Biochemist: An aspartate on a loop of peptide-methionine (R)-S-oxide reductase sits amid side chains from all three CDRs of our starting nanobody. Both chains are numbered sequentially.

The target is: MKGTEPPFSGKYYNCKEKGVYKCVCCGSELFTSETKFDSGTGWPSFWEPIRDSIQEETDASYGMLRTEVMCRKCGSHLGHIFKDGPQPTGLRYCINSASLNLEK

The starting nanobody is: QVQLQESGGGLVQAGGSLRLSCAASGSTSNIYSMGWYRQAPGKEREFVATINKNGYTNYADSVKGRFTISRDNAKNTVYLQMNSLKPEDTAVYYCAVRVLIGRGPGYEDEYWGQGTQVTVSS

The two are predicted to dock like this:
């Protein structure tokens, strides 16, 4: 579960239900279903978080520029952000299904 | 493994145009996105533009309206058309690709070219 969710295996990668995705650890509201999009990666992807819900940290590993995203309230790891997403933001929040609970 | 070959850099007068190219070879079937970054002397590397396999494009605010990213899928090549160039655009431009590796979100491999110099004189 921790950082090893296979693509196309998680609960939400193809979920189209409306609602709010909350942090499974603390219940903080993180993403609305309205910002979810099909990225083709096999993980749930969002182009914008709920305001102030996400903390970002830069991770510079061997030749890699990654930005980790975490729940701001509890610090739980969620996934990573990339600048290759759709408009209006151009961002792709690529998130573990295991970190999310959809409240309809 | 993905190898990247950049070309098209050079010296140009302000207001001019250049077209950068980056050809990807090797294990290219899992490339999710391709993009351009740049680094001016004494500054941090900055995002310029990306295009992903779904055709979504994104640009840094400083280049919107002047730069256009495009992709030739048959050649696994990404292009950056740079118009209305300014001295502030002077930098080494790096091609980068992101490859899906199937281990979880954000565990994508990233490959970089060696960079091509763009110099815009006033």
């Amino acid at each position: 579960m921790k950082g090893t969710e296979p693509p196309f295996s998680g609960k939400y990668y193809n979920c189209k239900e409306k609602g709010v995705y909350k942090c499974v650890c603390c219940g903080s509201e993180l993403f609305t279903s309205e910002t979810k999009f099909d990225s083709g990666t096999g993980w749930p992807s969002f182009w914008e978080p709920i305001r102030d819900s996400i903390q970002e940290e830069t991770d510079a590993s061997y030749g890699m520029l990654r930005t980790e995203v975490m729940c701001r309230k509890c610090g739980s790891h969620l996934g990573h952000i990339f600048k290759d997403g759709p408009q209006p933001t151009g961002l792709r929040y690529c998130i573990n299904s295991a970190s999310l609970n959809l409240e309809k | 493994q993905v190898q990247l070959q950049e070309s098209g850099g050079g010296l140009v007068q302000a207001g001019g145009s250049l077209r950068l190219s980056c050809a990807a070879s090797g294990s290219t079937s899992n490339i999710y996105s391709m993009g351009w970054y740049r680094q001016a002397p004494g500054k941090e590397r900055e995002f310029v533009a990306t295009i992903n396999k779904n055709g979504y494009t994104n640009y840094a605010d400083s280049v919107k309206g002047r730069f256009t990213i495009s992709r030739d899928n048959a050649k696994n090549t990404v292009y950056l058309q740079m118009n209305s160039l300014k001295p502030e655009d002077t930098a080494v431009y790096y091609c980068a690709v992101r490859v899906l590796i199937g281990r979880g979100p954000g565990y994508e491999d990233e490959y970089w070219g060696q960079g091509t110099q763009v110099t815009v004189s006033s």

Structural biologist: That is the target's D84. All the structures and effects we discuss are predictions from a model, plausible but unmeasured.

Biochemist: With the starting nanobody as the template, what do the mutations Y32Q+D109W do?

Structural biologist: They are predicted to be damaging. The binder's Y32, in CDR1, hydrogen-bonds to the backbone of target S39 and rests against T41, D84 and R92, while D109 in CDR3 only grazes target M64. The variant cannot be placed reliably, so the cause is unclear.

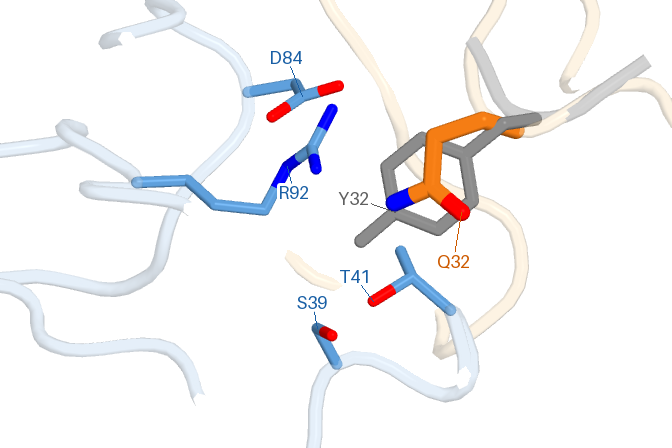
Y32Q beside target S39, T41, D84 and R92, with the old side chain gray, the new one orange and target residues blue. Here and below, any dashes link polar atoms that lie close in one sampled model; the description keeps to bonds found in a majority of the models.

Biochemist: What about N58D+R98N?

Structural biologist: This pair is also predicted to be damaging. N58 in CDR2 hydrogen-bonds to the backbone of target K83 and G90, and R98 in CDR3 lies on F82 and forms a salt bridge with D84. The binder becomes more negative near an acidic residue, which may hurt, but there is no dependable pose to check.

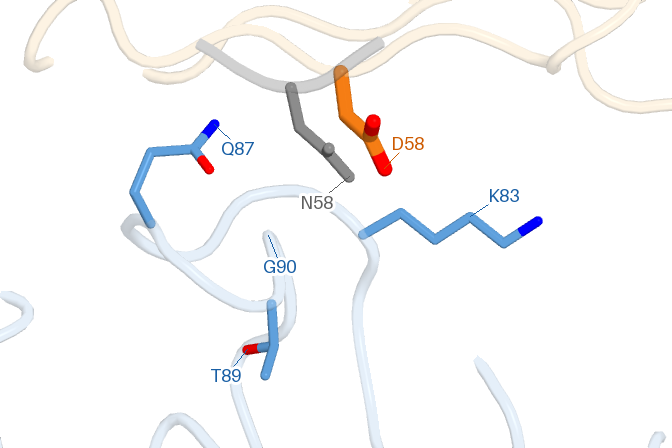
N58D with target K83, Q87, T89 and G90.

Biochemist: And T50M+G106W?

Structural biologist: That is predicted to be advantageous, and it becomes the template. In CDR2, M50 gives up threonine's hydrogen bond to the target's K83 backbone but stays against D84. In CDR3, W106 trades glycine's backbone bond to R66 for contact with G79 and H80. The larger side chains may bury more surface, though the whole pose shifts too, bringing the binder's R98 close to the like charge of target R66.

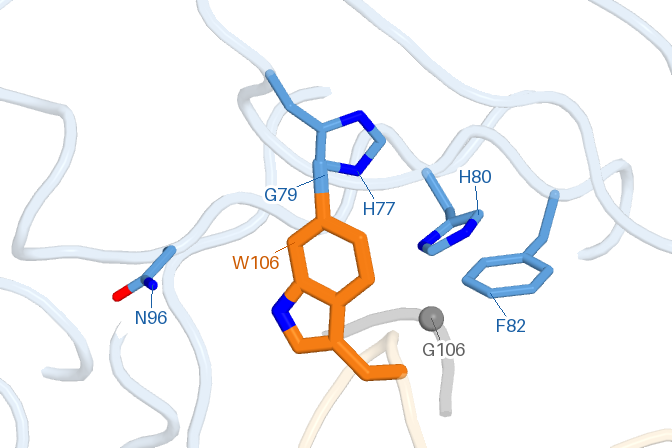
G106W with target H77, G79, H80, F82 and N96.

Biochemist: How does W106T+E108Y fare?

Structural biologist: It is predicted to be severely damaging. Besides the tryptophan, it removes E108 of CDR3, which forms a salt bridge with target R92, touches F82 and bonds through its backbone to R66. Tyrosine cannot supply that charge, a plausible cause, but the variant has no trustworthy pose.

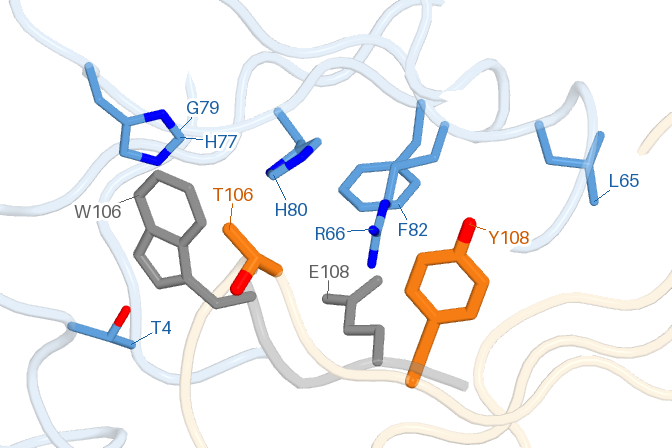
W106T+E108Y with target R66, G79, H80 and F82 among the residues drawn.

Biochemist: What happens with N52S+T57Y in CDR2?

Structural biologist: The variant is predicted to be advantageous, and we carry it forward. S52 loses asparagine's hydrogen bond to the target's D84 backbone. Y57 keeps the backbone bond to Q87, lays its ring against that residue and adds a backbone bond with G85, while the neighbouring Y56 bonds to the backbone of target D38. A closer fit along this edge probably outweighs the loss.

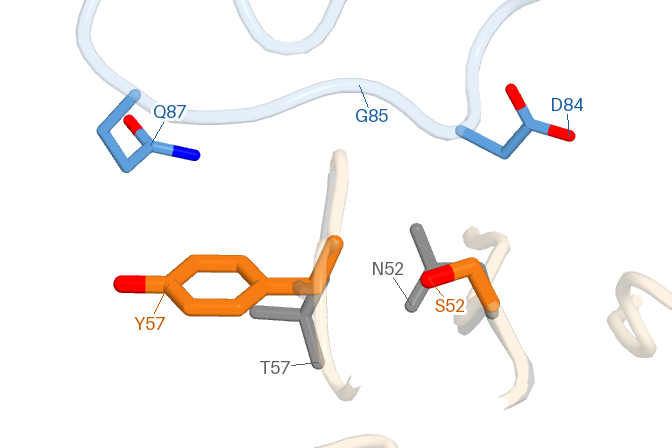
N52S+T57Y with target D84, G85 and Q87.

Biochemist: And M50D+W106H?

Structural biologist: Severe damage is predicted, and no reliable placement emerges. In this template M50 lies against target K83 and D84, while W106 hydrogen-bonds to T4 and contacts H77, G79 and H80. An aspartate beside D84 could be repelled, and histidine offers less surface than tryptophan, but the effects cannot be separated.

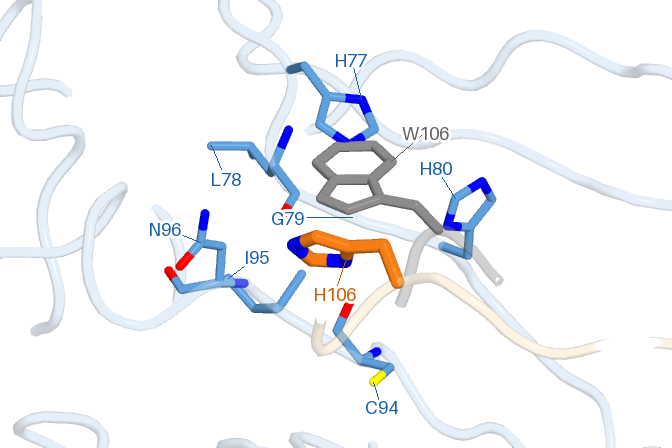
W106H with target H77, G79 and H80 among the residues drawn.

Biochemist: What about R98I+R103N in CDR3?

Structural biologist: It is predicted to be advantageous and takes over as the template. R98 by now lacks its salt bridge, instead bonding to the target's L65 backbone and touching F82. Isoleucine nestles against both L65 and F82, which suggests that a hydrophobic side chain suits this patch. R103 only brushes T4 and W43, and N103 makes no lasting contact. The binder's E110 also gains a bond to the M64 backbone.

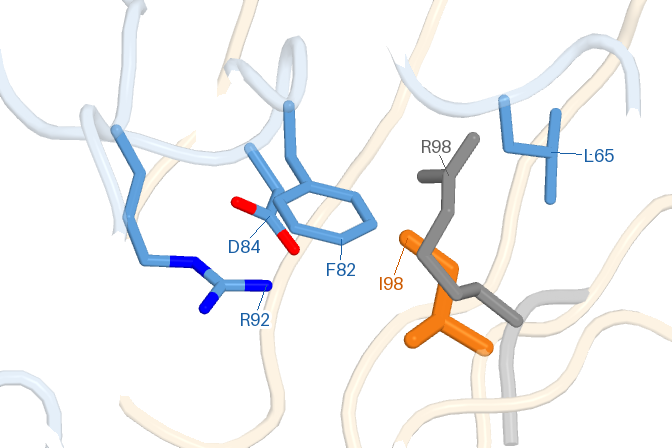
R98I with target L65, F82, D84 and R92.

Biochemist: How about Y32T+W106F?

Structural biologist: This is predicted to be tolerated, with about the same result, so the template stays. T32 loses tyrosine's contacts. W106 now touches just target Y62, whereas F106 reaches Y62, R66 and H80, and the binder's L100 picks up W43. Those gains may offset the loss, and evidently Y32 is not indispensable.

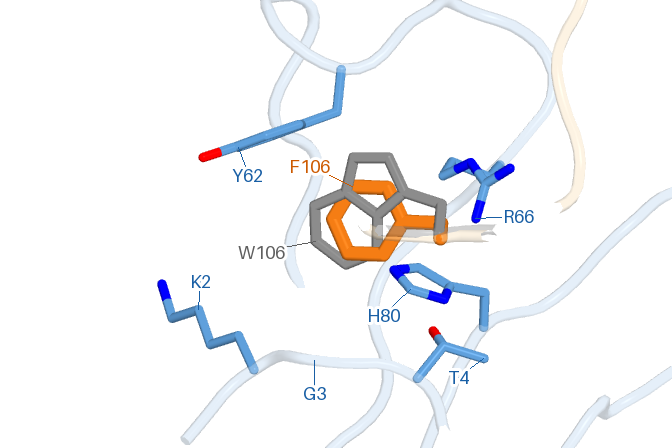
W106F with target Y62, R66 and H80 among the residues drawn.

Biochemist: And Y32S+L100Y?

Structural biologist: Here the prediction is severely damaging. Serine loses the contacts with target S39, T41, D84 and R92, while Y100 in CDR3 merely touches T41, as leucine does. Y57 also slips off Q87. Nothing appears to compensate this time, although the contacts don't fully explain so large a drop.

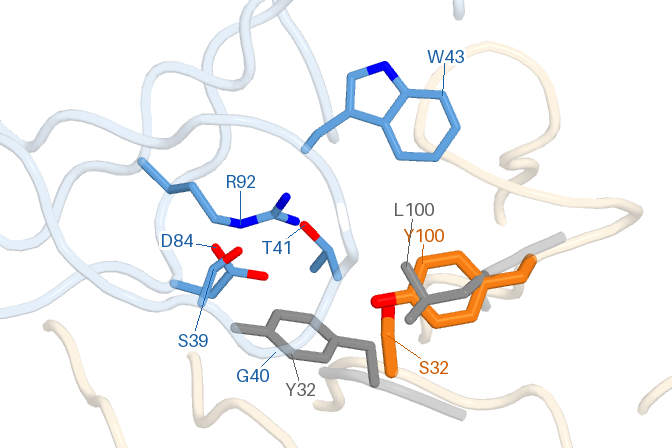
Y32S+L100Y with target S39, G40, T41, W43, D84 and R92.

Biochemist: What does W106G+E110I do?

Structural biologist: It is predicted to be damaging. Glycine regains its backbone bond to target R66, and the binder's P105 returns to W43, H80 and C94. However, I110 touches Y62 and L65 without glutamate's hydrogen bonds to the M64 and L65 backbone, and E108 loses its bond to R66. A looser hold on that loop may be the cost.

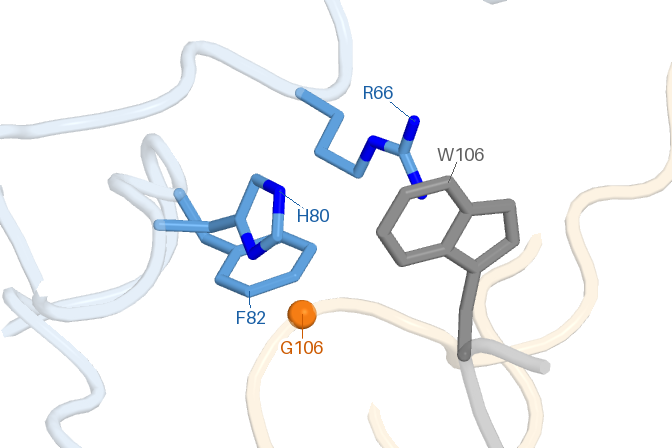
W106G with target R66, H80 and F82, the old binder laid onto the new pose.

Biochemist: What about Y57L+Y107S?

Structural biologist: That too is predicted to be damaging. L57 keeps the backbone bond to target Q87 but not the ring's contact. In the template, Y107 of CDR3 spreads across T4, E5, P6, P7 and W43, whereas serine only skims R66. Aromatic rings fit well against proline and tryptophan, so this loss probably matters.

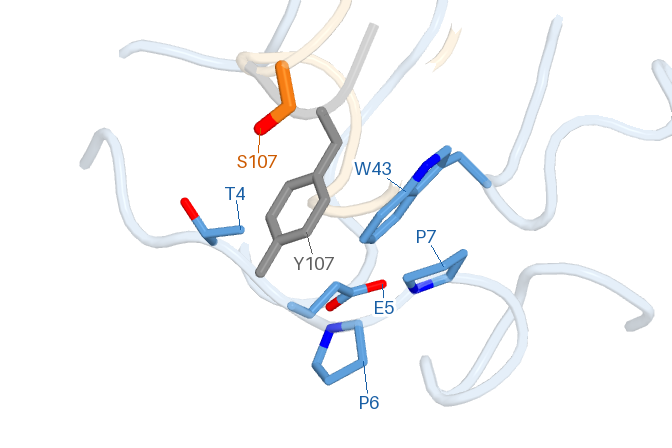
Y107S with target T4, E5, P6, P7 and W43.

Biochemist: And Y32P+S33N in CDR1?

Structural biologist: The pair is predicted to be severely damaging. N33 hydrogen-bonds to target D84 just as serine does, but P32 holds no stable contact. The pose shifts, M50 leaves D84 and N54 loses its bond to the S39 backbone. Proline may distort the loop, since losing tyrosine's contacts need not be this costly.

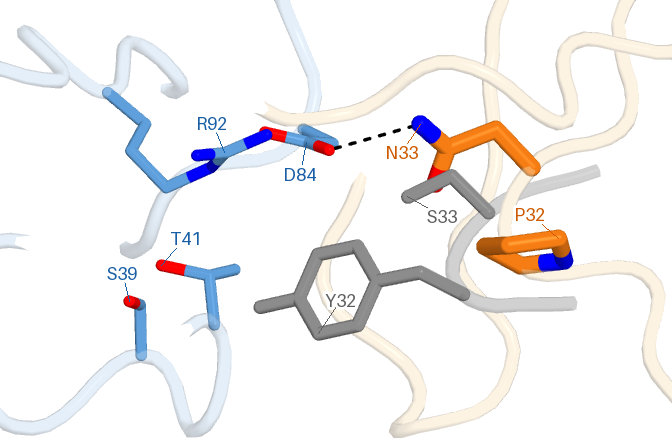
Y32P+S33N with target S39, T41, D84 and R92.

Biochemist: How does Y32F+Y107Q compare?

Structural biologist: It is predicted to be damaging. F32 still meets target T41 and R92 but loses D84 and, lacking the hydroxyl, the bond to S39. Q107 finds no steady partner, leaving the proline-rich patch uncovered. Either could contribute.

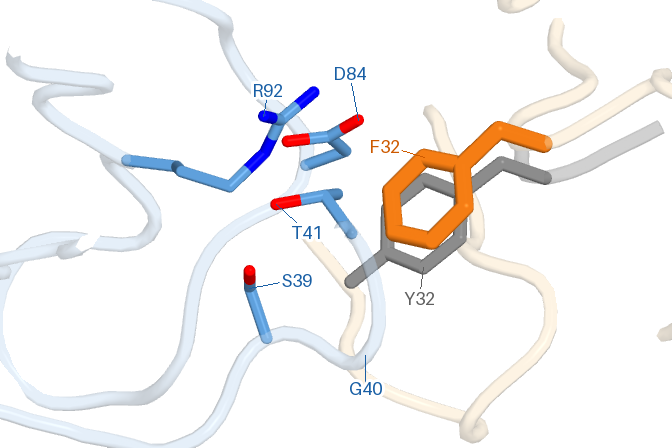
Y32F with target S39, G40, T41, D84 and R92.

Biochemist: What about Y107G+E110I?

Structural biologist: Again the variant is predicted to be damaging. Glycine gives up all of tyrosine's contacts. I110 lies against target Y62, L65 and R66 but cannot replace the hydrogen bonds, and the binder's framework residues R45 and W112 both lose M64.

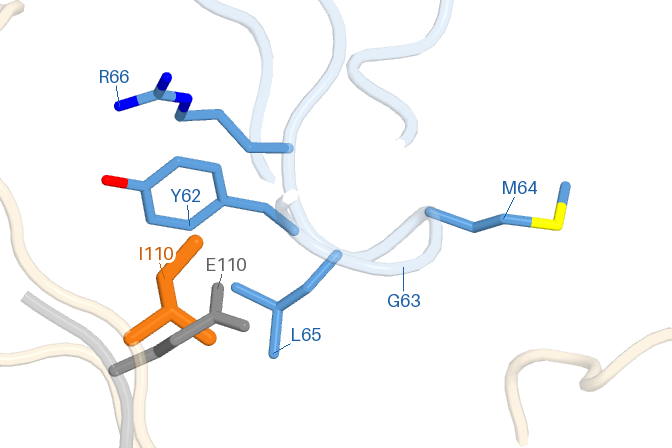
E110I with target Y62, G63, M64, L65 and R66.

Biochemist: And Y57H+Y107K?

Structural biologist: These mutations are predicted to be damaging. H57 loses the backbone bond to target Q87 and only grazes it and G85. K107 leaves the prolines and W43 and comes faintly into contact with R66, an unpromising partner for another positive charge.

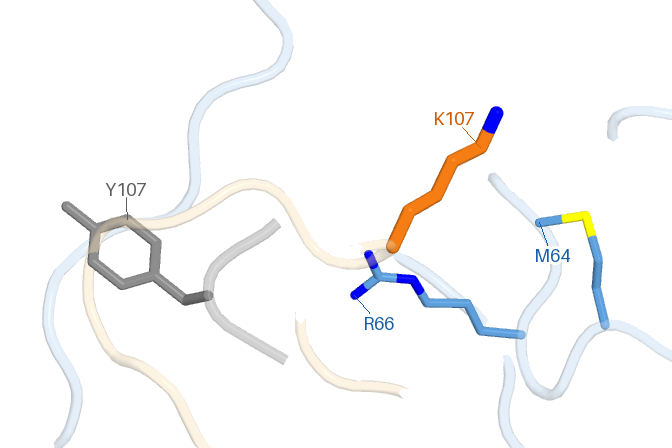
Y107K with target M64 and R66, the old binder laid onto the new pose.

Biochemist: What happens with Y57H+E110N?

Structural biologist: It is predicted to be damaging. Histidine again lets go of target Q87. N110 touches Y62 and L65 but misses the backbone bonds, and R45 and W112 again lose M64. Polarity alone seems insufficient, perhaps because these bonds need glutamate's reach and charge.

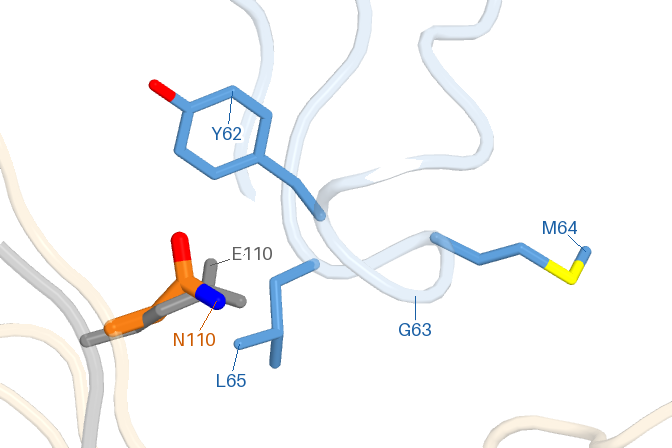
E110N with target Y62, G63, M64 and L65.

Biochemist: Which design is best overall?

Structural biologist: The template carrying T50M+N52S+T57Y+R98I+R103N+G106W. It is predicted to be far better than the start, though its modelled interface is only moderately certain.

Its sequence is: QVQLQESGGGLVQAGGSLRLSCAASGSTSNIYSMGWYRQAPGKEREFVAMISKNGYYNYADSVKGRFTISRDNAKNTVYLQMNSLKPEDTAVYYCAVIVLIGNGPWYEDEYWGQGTQVTVSS

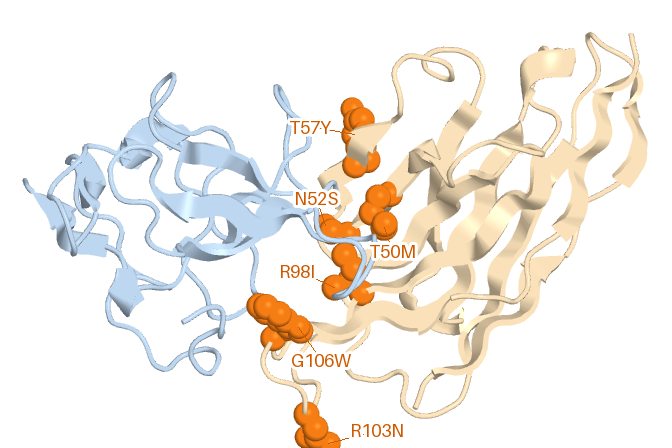
The final complex, with the target pale blue, the binder pale orange and side chains that differ from the start as orange spheres.

Biochemist: So what does this target want from a binder?

Structural biologist: The mutations all come in pairs, so individual preferences are inferences. Around the target's D84 loop, the predictions favor a hydrogen-bonding side chain at binder position 33, methionine at 50, and tyrosines at 56 and 57 against F37, P86 and Q87. Tyrosine at 32 bridges S39 and R92, though threonine is tolerated alongside F106.

In CDR3 they favor hydrophobic I98 against target L65 and F82, tryptophan or phenylalanine at 106, and Y107 over the N-terminal prolines and W43. Glutamates suit 108, opposite R92, and 110, beside the M64 and L65 backbone, with framework Y37, R45 and W112 enclosing that loop.

They disfavor variants with aspartate at 50 or 58, serine or proline at 32, leucine or histidine at 57, small or polar replacements for Y107, or the loss of either glutamate.